Biochemist: An exposed leucine sits amid the helical site on our target, a hemerythrin family protein from Scalindua.

The target sequence is MIEWDEKYSLGIPIIDEDHKRLIGIINKAILSKEHNDDIEELMEVLSEMKKYVQTHFAREELYMVKFNYVEYQYHKEQHLDFVTKISAYENGIINADYHIASEILNYLSKWLINHVLETDKKYVDCFKKNGIMKETVNQEETEQGEGEERRSKLDRRSGIDPRKDH

The starting minibinder is MKVEIVLDGDTDLTFEIPPEDLEDAEDDEDAIVEVVYEAAMEELKEYDPDYAEKMKYVPGEFEDSNGNVYLFSISPDGVTAEQLLQ

Backbone model:
Amino acid sequence: MIEWDEKYSLGIPIIDEDHKRLIGIINKAILSKEHNDDIEELMEVLSEMKKYVQTHFAREELYMVKFNYVEYQYHKEQHLDFVTKISAYENGIINADYHIASEILNYLSKWLINHVLETDKKYVDCFKKNGIMKETVNQEETEQGEGEERRSKLDRRSGIDPRKDH
Amino acid sequence: MKVEIVLDGDTDLTFEIPPEDLEDAEDDEDAIVEVVYEAAMEELKEYDPDYAEKMKYVPGEFEDSNGNVYLFSISPDGVTAEQLLQ
């Protein structure tokens, strides 16, 4: 079982909640393995993990694009590798290769913790500079109507933060 | 309704969903998200059908008529979405 530790916190509440939820899904899989090796329950947990991690990765990647994070491409490649690995594990279980359950749980646990501690921490300064840690306001980045000169690919929607310089 | 999806690299696609395509969904978030999913998959297939077949997921964003912004992720297996909190 993985317990939440404050060293995992990035200081960004919405992202910290994503990570807590991902830990919860991994813990569900650990309990399933310890309890009775139910293959259907393990498949449900992997499906839940795959769906939720894609939402979490989409959130991080949209922020990275909005804020012009310089390591965006490298970070996205790690995300795509993880999703690909989950799919490979799902196929392994479907093909009755159930003996990989411990391997799956070890991989998921290690990947998540290392990704949070090493890779995600690298974007924190970028996100903080752009205001994500001060306010979690996603609209009205455009209210000022001052023709925001800042342009990112997502900024084509006209202004992420109309009133505050970061 | 304007929708944006972000492809690999610096490429993004912006498109509109006509109000008539949203009539039956009204304020049902799950129904709206499903309309967005179908439209986004159709736009992606027209843009690059090989990418649409091979992609793992594509993030996107839309704003509903009440000004609520949603993040979503599409894949060949479906869509997930979440409203951004103010």

Structural biologist: That is target L62. Every structure and binding change we discuss is computed, with nothing measured at the bench.

Biochemist: How do the binder replacements E4->K, G9->Q and D10->N look for binding? Only loop residue G9 reaches the target, grazing its Q73.

Structural biologist: Promising: predicted binding improves. The pose shifts and Q9 rests against target Y72, while K4 and N10 make no lasting contact. Covering that ring may help, though no replacement is tested alone. This mutant becomes the parent sequence.

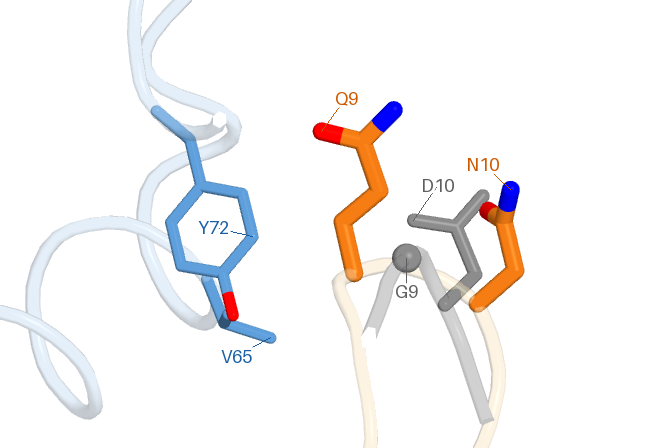
G9->Q and D10->N near target V65 and Y72, with old side chains gray, new ones orange and target residues blue. Here and below, any dashes link polar atoms that lie close in one sampled model; the description keeps to bonds found in a majority of the models.

Biochemist: What happens with Y57->Q and V79->T? Loop residue Y57 hydrogen-bonds to target E61 and lies against L80 and V83; strand residue V79 pairs backbones with target G159.

Structural biologist: Binding likely drops sharply, and no reliable pose emerges. Glutamine probably cannot match a ring that offers both nonpolar surface and a hydrogen bond.

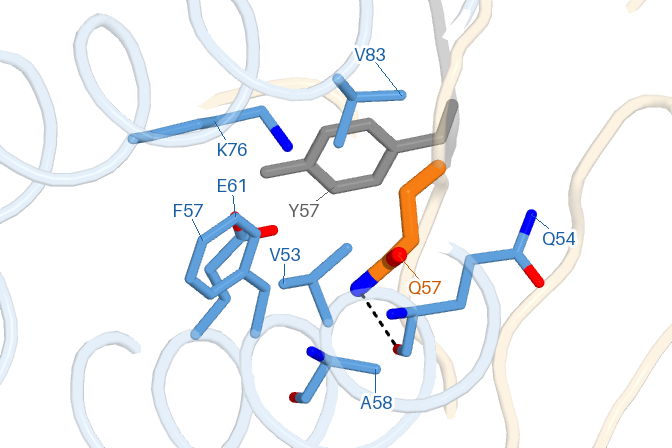
Y57->Q among target F57, E61 and V83.

Biochemist: Gain, loss or no change from G60->N and V79->I? Strand residue G60 brushes target L62, and V79 has that backbone bond.

Structural biologist: A large predicted loss, with no trustworthy complex. Position 60 may lack room for a side chain.

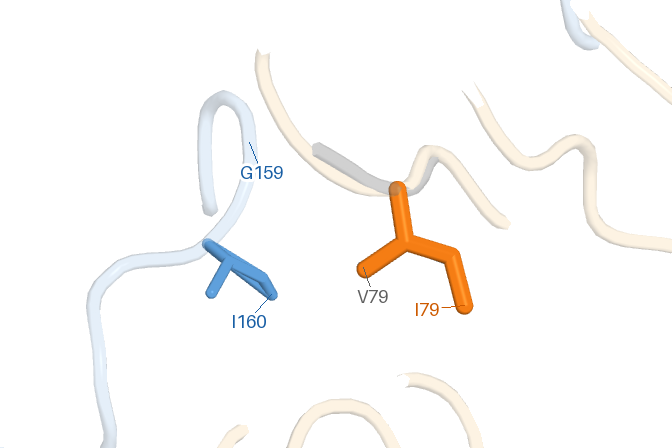
V79->I beside target G159 and I160.

Biochemist: Would Q83->K and L85->P hurt the binder's grip? Q83 has no steady partner, while L85, in the tail, leans on target Q139.

Structural biologist: No, predicted binding holds about steady. The binder shifts, P85 meets target I14 and K83 stays free, suggesting an adaptable tail. Neither replacement is kept.

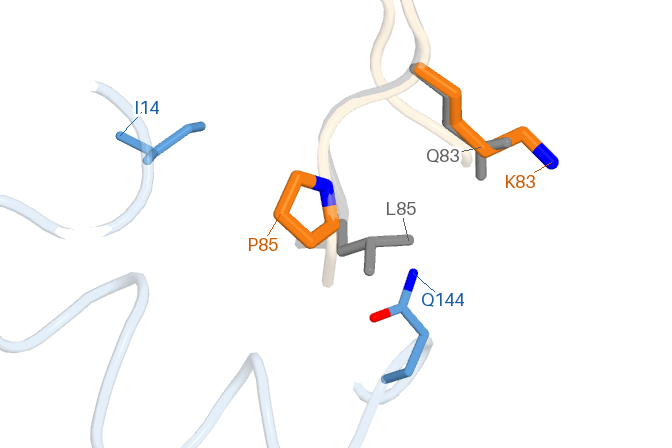
L85->P and Q83->K with target I14 and Q144.

Biochemist: How do V33->I, Y57->I and T80->V look? Helix residue V33 makes no stable contact, Y57 holds target E61, L80 and V83, and T80 skims target Q54 and T55.

Structural biologist: Very poor; modelled binding deteriorates greatly, leaving the placement uncertain. Isoleucine lacks tyrosine's reach and hydroxyl, a plausible cause.

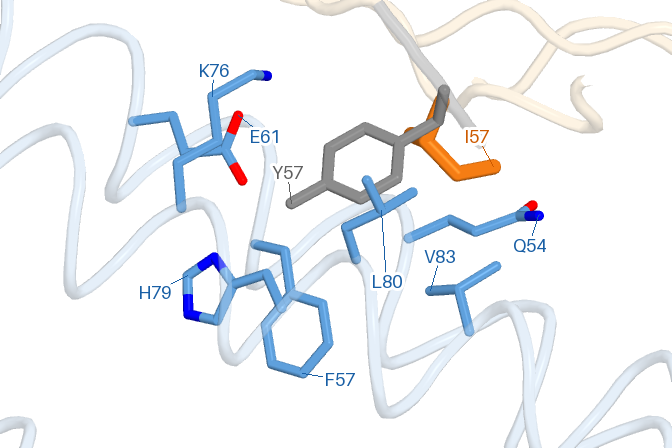
Y57->I near target E61, L80 and V83.

Biochemist: What happens with E34->W, Y37->V and G60->K? The two helix residues lack steady target contacts, and G60 grazes target L62.

Structural biologist: Binding likely falls steeply, with no dependable pose. Crowding at position 60 could again be responsible, as could a disturbed binder helix.

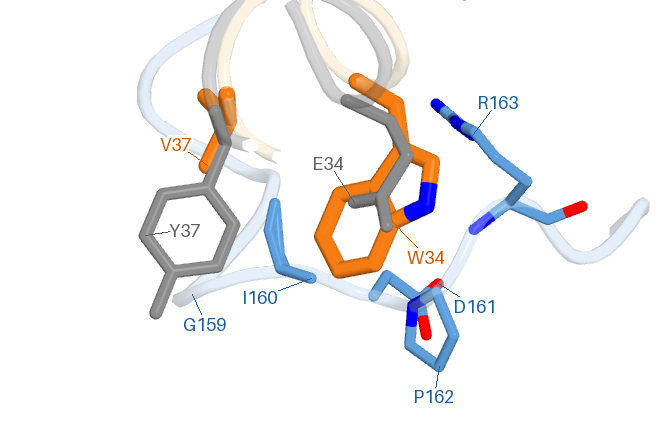
E34->W and Y37->V near target G159 through R163.

Biochemist: Gain, loss or no change from L7->H and E34->D? Strand residue L7 just reaches target Y72; E34 has no partner.

Structural biologist: A predicted loss. Neither new residue engages, and Q9 leaves target Y72, although binder E61 gains a salt bridge to target K66. Histidine may unsettle the strand that positions Q9.

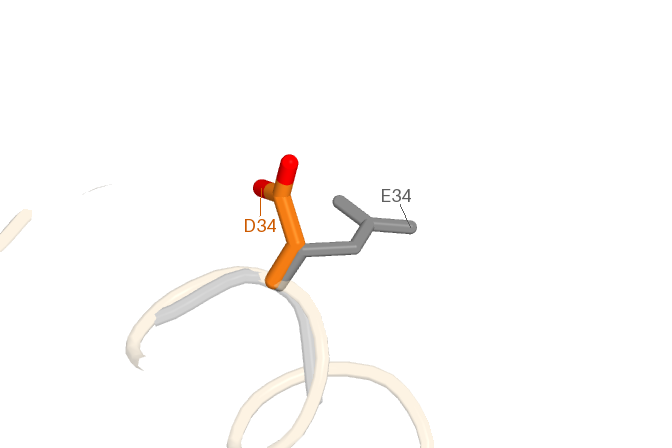
E34->D, with no target residue close enough to draw.

Biochemist: Would V6->D and V33->I hurt? Strand residue V6 nestles against target L62 and V65, while V33 is outside the interface.

Structural biologist: Yes, binding is expected to weaken. D6 only brushes target L62, and I33 stays uninvolved. A carboxylate probably suits this greasy patch badly, since it sheds water without gaining a partner.

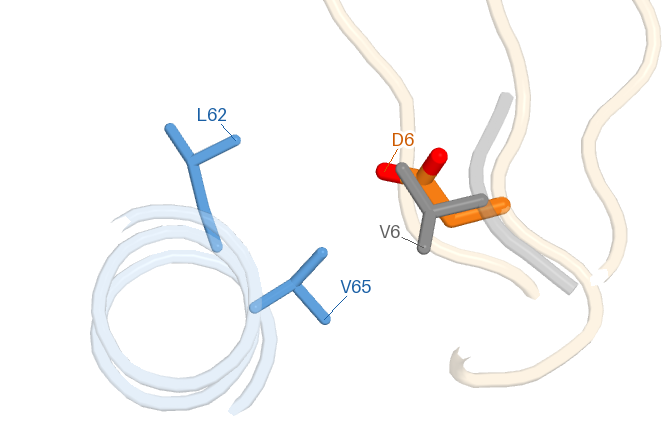
V6->D beside target L62 and V65.

Biochemist: How do L71->R and F72->N look? Strand residue L71 covers target A58, R59 and L62, and F72 grazes target A58.

Structural biologist: Very poor; predicted binding deteriorates badly, without a credible pose. Arginine may repel target R59, and losing phenylalanine may loosen the binder's fold.

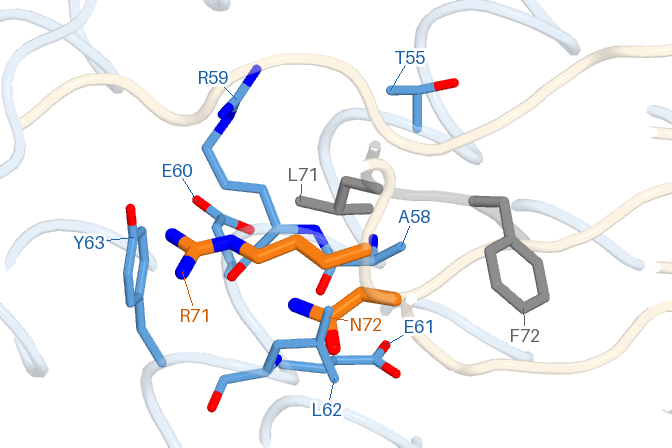
L71->R and F72->N facing target A58, R59 and L62.

Biochemist: What happens with G60->F and E82->D? G60 skims target L62; strand residue E82 forms salt bridges with target R21 and R59 and touches T55.

Structural biologist: Binding likely plunges, and no convincing arrangement appears. Aspartate may be too short for those bridges, or phenylalanine too bulky for glycine's place.

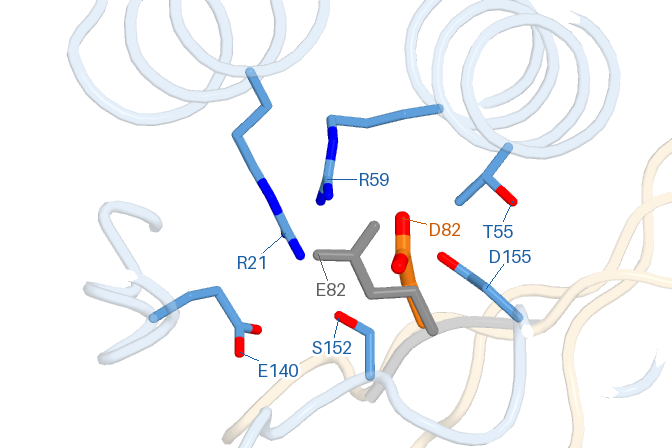
E82->D near target R21, T55 and R59.

Biochemist: Gain, loss or no change from D77->W and A81->R? Loop residue D77 pairs with target K50, and A81 brushes target L154.

Structural biologist: A computed loss. R81 finds no partner, though W77 spreads over target K50, Q54, V83 and I86 and hydrogen-bonds to S87. The binder shifts, and Y57 trades target E61 for backbone bonds to Q54 and A58. The added surface apparently fails to repay the lost pairings.

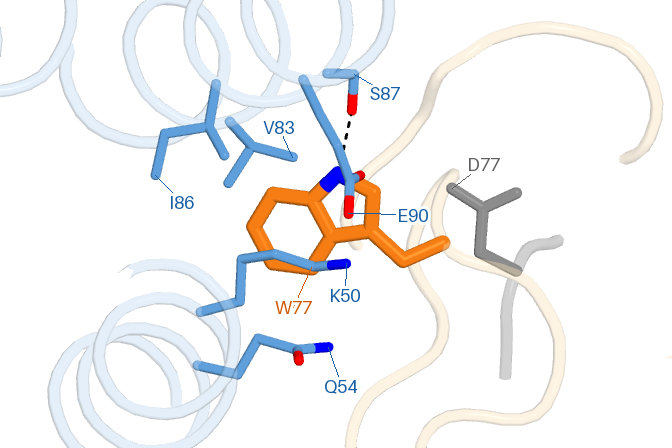
D77->W among target K50, Q54, I86 and S87.

Biochemist: Would V6->L and Y57->M hurt? V6 sits on target L62 and V65, and Y57 on target E61, L80 and V83.

Structural biologist: Yes, modelled binding weakens. L6 keeps the same partners, but M57 moves to target Q54 and F57, and binder P59 leaves target L62. Losing tyrosine's hydrogen bond seems the likelier cause, despite a new salt bridge from binder E61 to target K66.

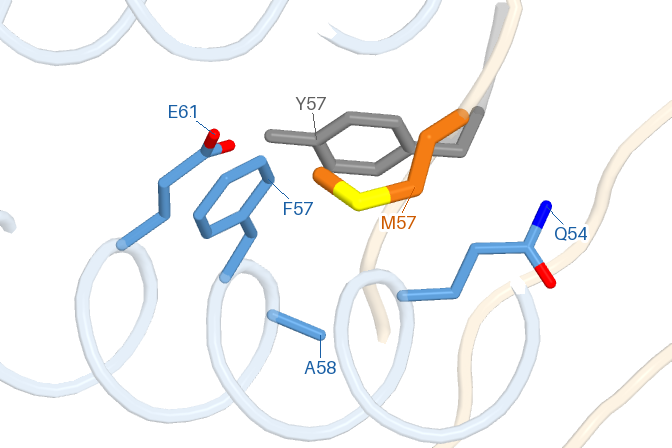
Y57->M near target Q54, F57 and E61.

Biochemist: How do E34->Q, S73->P and L85->E look? E34 is unengaged, strand residue S73 meets target Q54, and L85 meets target Q139.

Structural biologist: Very poor; predicted binding is far weaker and the pose unresolved. Proline lacks a backbone amide hydrogen, so it may disrupt the sheet.

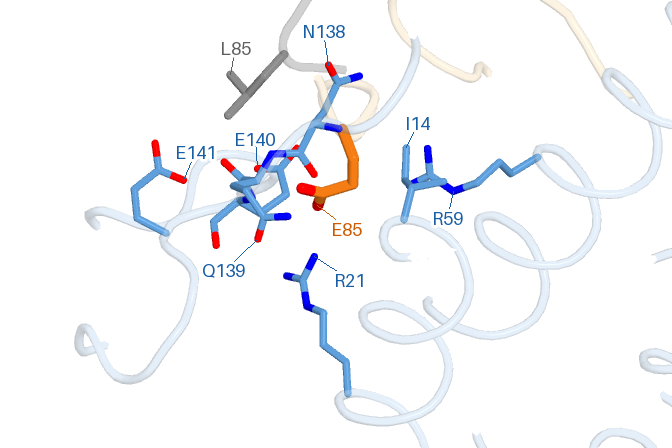
L85->E near target I14, Q139 and E140.

Biochemist: Gain, loss or no change from D12->S and L71->I? Strand residue D12 has no lasting contact, while L71 lies over target A58, R59 and L62.

Structural biologist: A large predicted gain. The binder resettles with I71 against target T55, R59 and L62, and S12 remains free. Beta-branched isoleucine favors strands and may fit more snugly, though removing D12's charge could contribute. Both replacements enter the parent sequence.

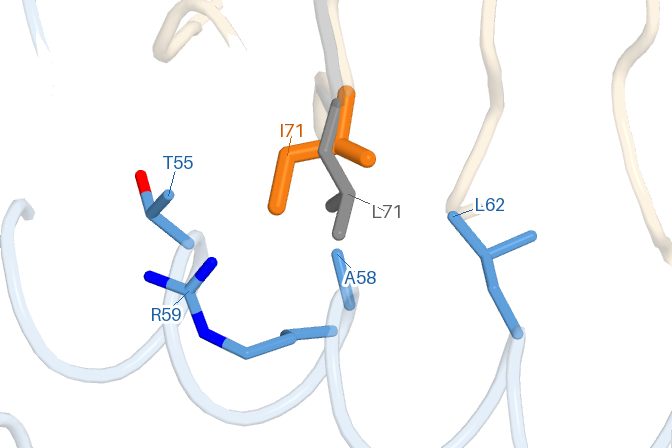
L71->I against target T55, A58, R59 and L62.

Biochemist: Would D8->Y and D30->E hurt? Strand residue D8 lightly touches target V65 and Y72, and helix residue D30 grazes target R151.

Structural biologist: Yes, computed binding declines. Y8 only skims target Y72, and E30 loses contact. V6 also leaves target L62, and Q9 loses a hydrogen bond to target Y69's backbone, so the bulky ring perhaps displaces this edge.

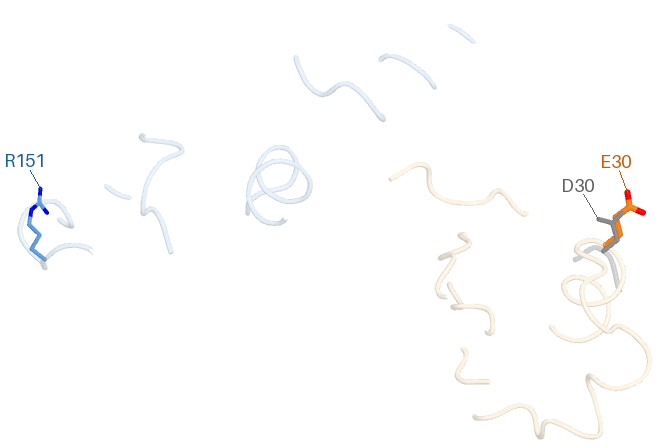
D30->E near target R151.

Biochemist: How do E61->Y and L84->E look? The binder's strand residue E61 currently has no steady partner, and loop residue L84 just reaches target R59.

Structural biologist: Promising: predicted binding improves. Y61 lies against target L62, V137 and N138. E84 forms a salt bridge with target R59 and hydrogen-bonds to target Y63 and the V137 backbone. Together these probably outweigh the contacts lost with target K50, T55 and F57 as the pose shifts. Both join the parent sequence.

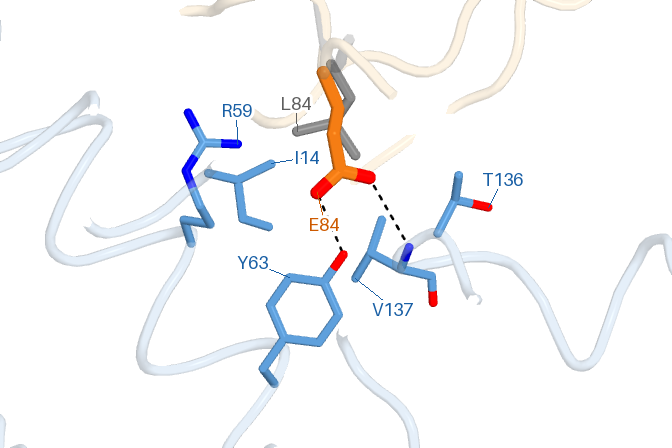
L84->E among target R59, Y63 and V137.

Biochemist: What happens with Q9->H, K56->R and L85->A? Q9 engages target Y72 and the Y69 backbone, loop residue K56 rests on target L80, and L85 brushes target I14.

Structural biologist: Binding likely stays put. H9 keeps target Y72 and bonds to N68 instead, R56 keeps target L80 and adds a hydrogen bond to T84, and A85 still grazes target I14. These look like roughly even exchanges, and none is kept.

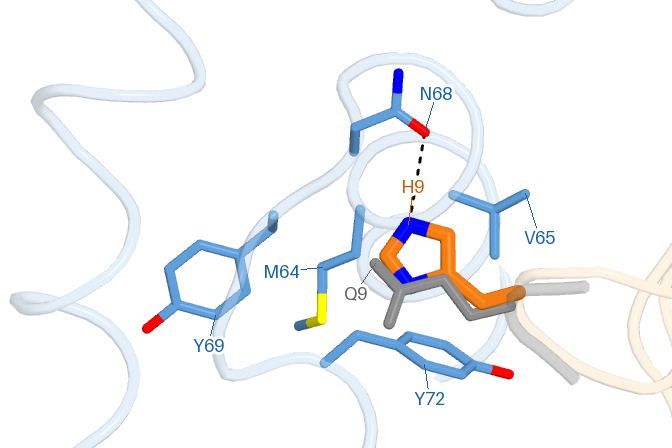
Q9->H near target N68, Y69 and Y72.

Biochemist: Which design comes out best?

Structural biologist: The one carrying E4->K, G9->Q, D10->N, D12->S, E61->Y, L71->I and L84->E. It is predicted to bind far better than the start, with a confidently modelled interface.

Its sequence is MKVKIVLDQNTSLTFEIPPEDLEDAEDDEDAIVEVVYEAAMEELKEYDPDYAEKMKYVPGYFEDSNGNVYIFSISPDGVTAEQELQ

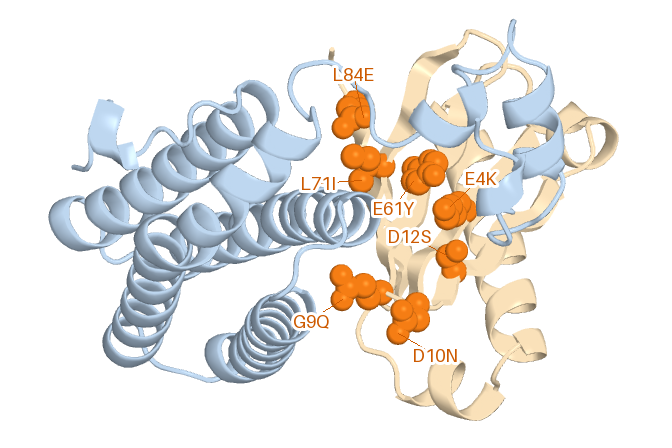
The final complex, with the target pale blue, the binder pale orange and side chains changed from the start as orange spheres.

Biochemist: So what does this target want from a binder?

Structural biologist: The predictions favor nonpolar cover around target L62, supplied by binder V6, P59, Y61 and I71. They favor tyrosine at binder position 57, bonding to target E61 while lying on L80 and V83, and glutamates at 82 and 84 facing target R59, with E82 also reaching target R21. At the rim, glutamine or histidine at binder position 9 can cover target Y72 and make a hydrogen bond.

They disfavor charge at binder positions 6 and 71, replacing Y57 or G60, proline at 73, and bulky rings at 8 or 77. Each of those replacements comes with others, however, so the individual blame remains an inference.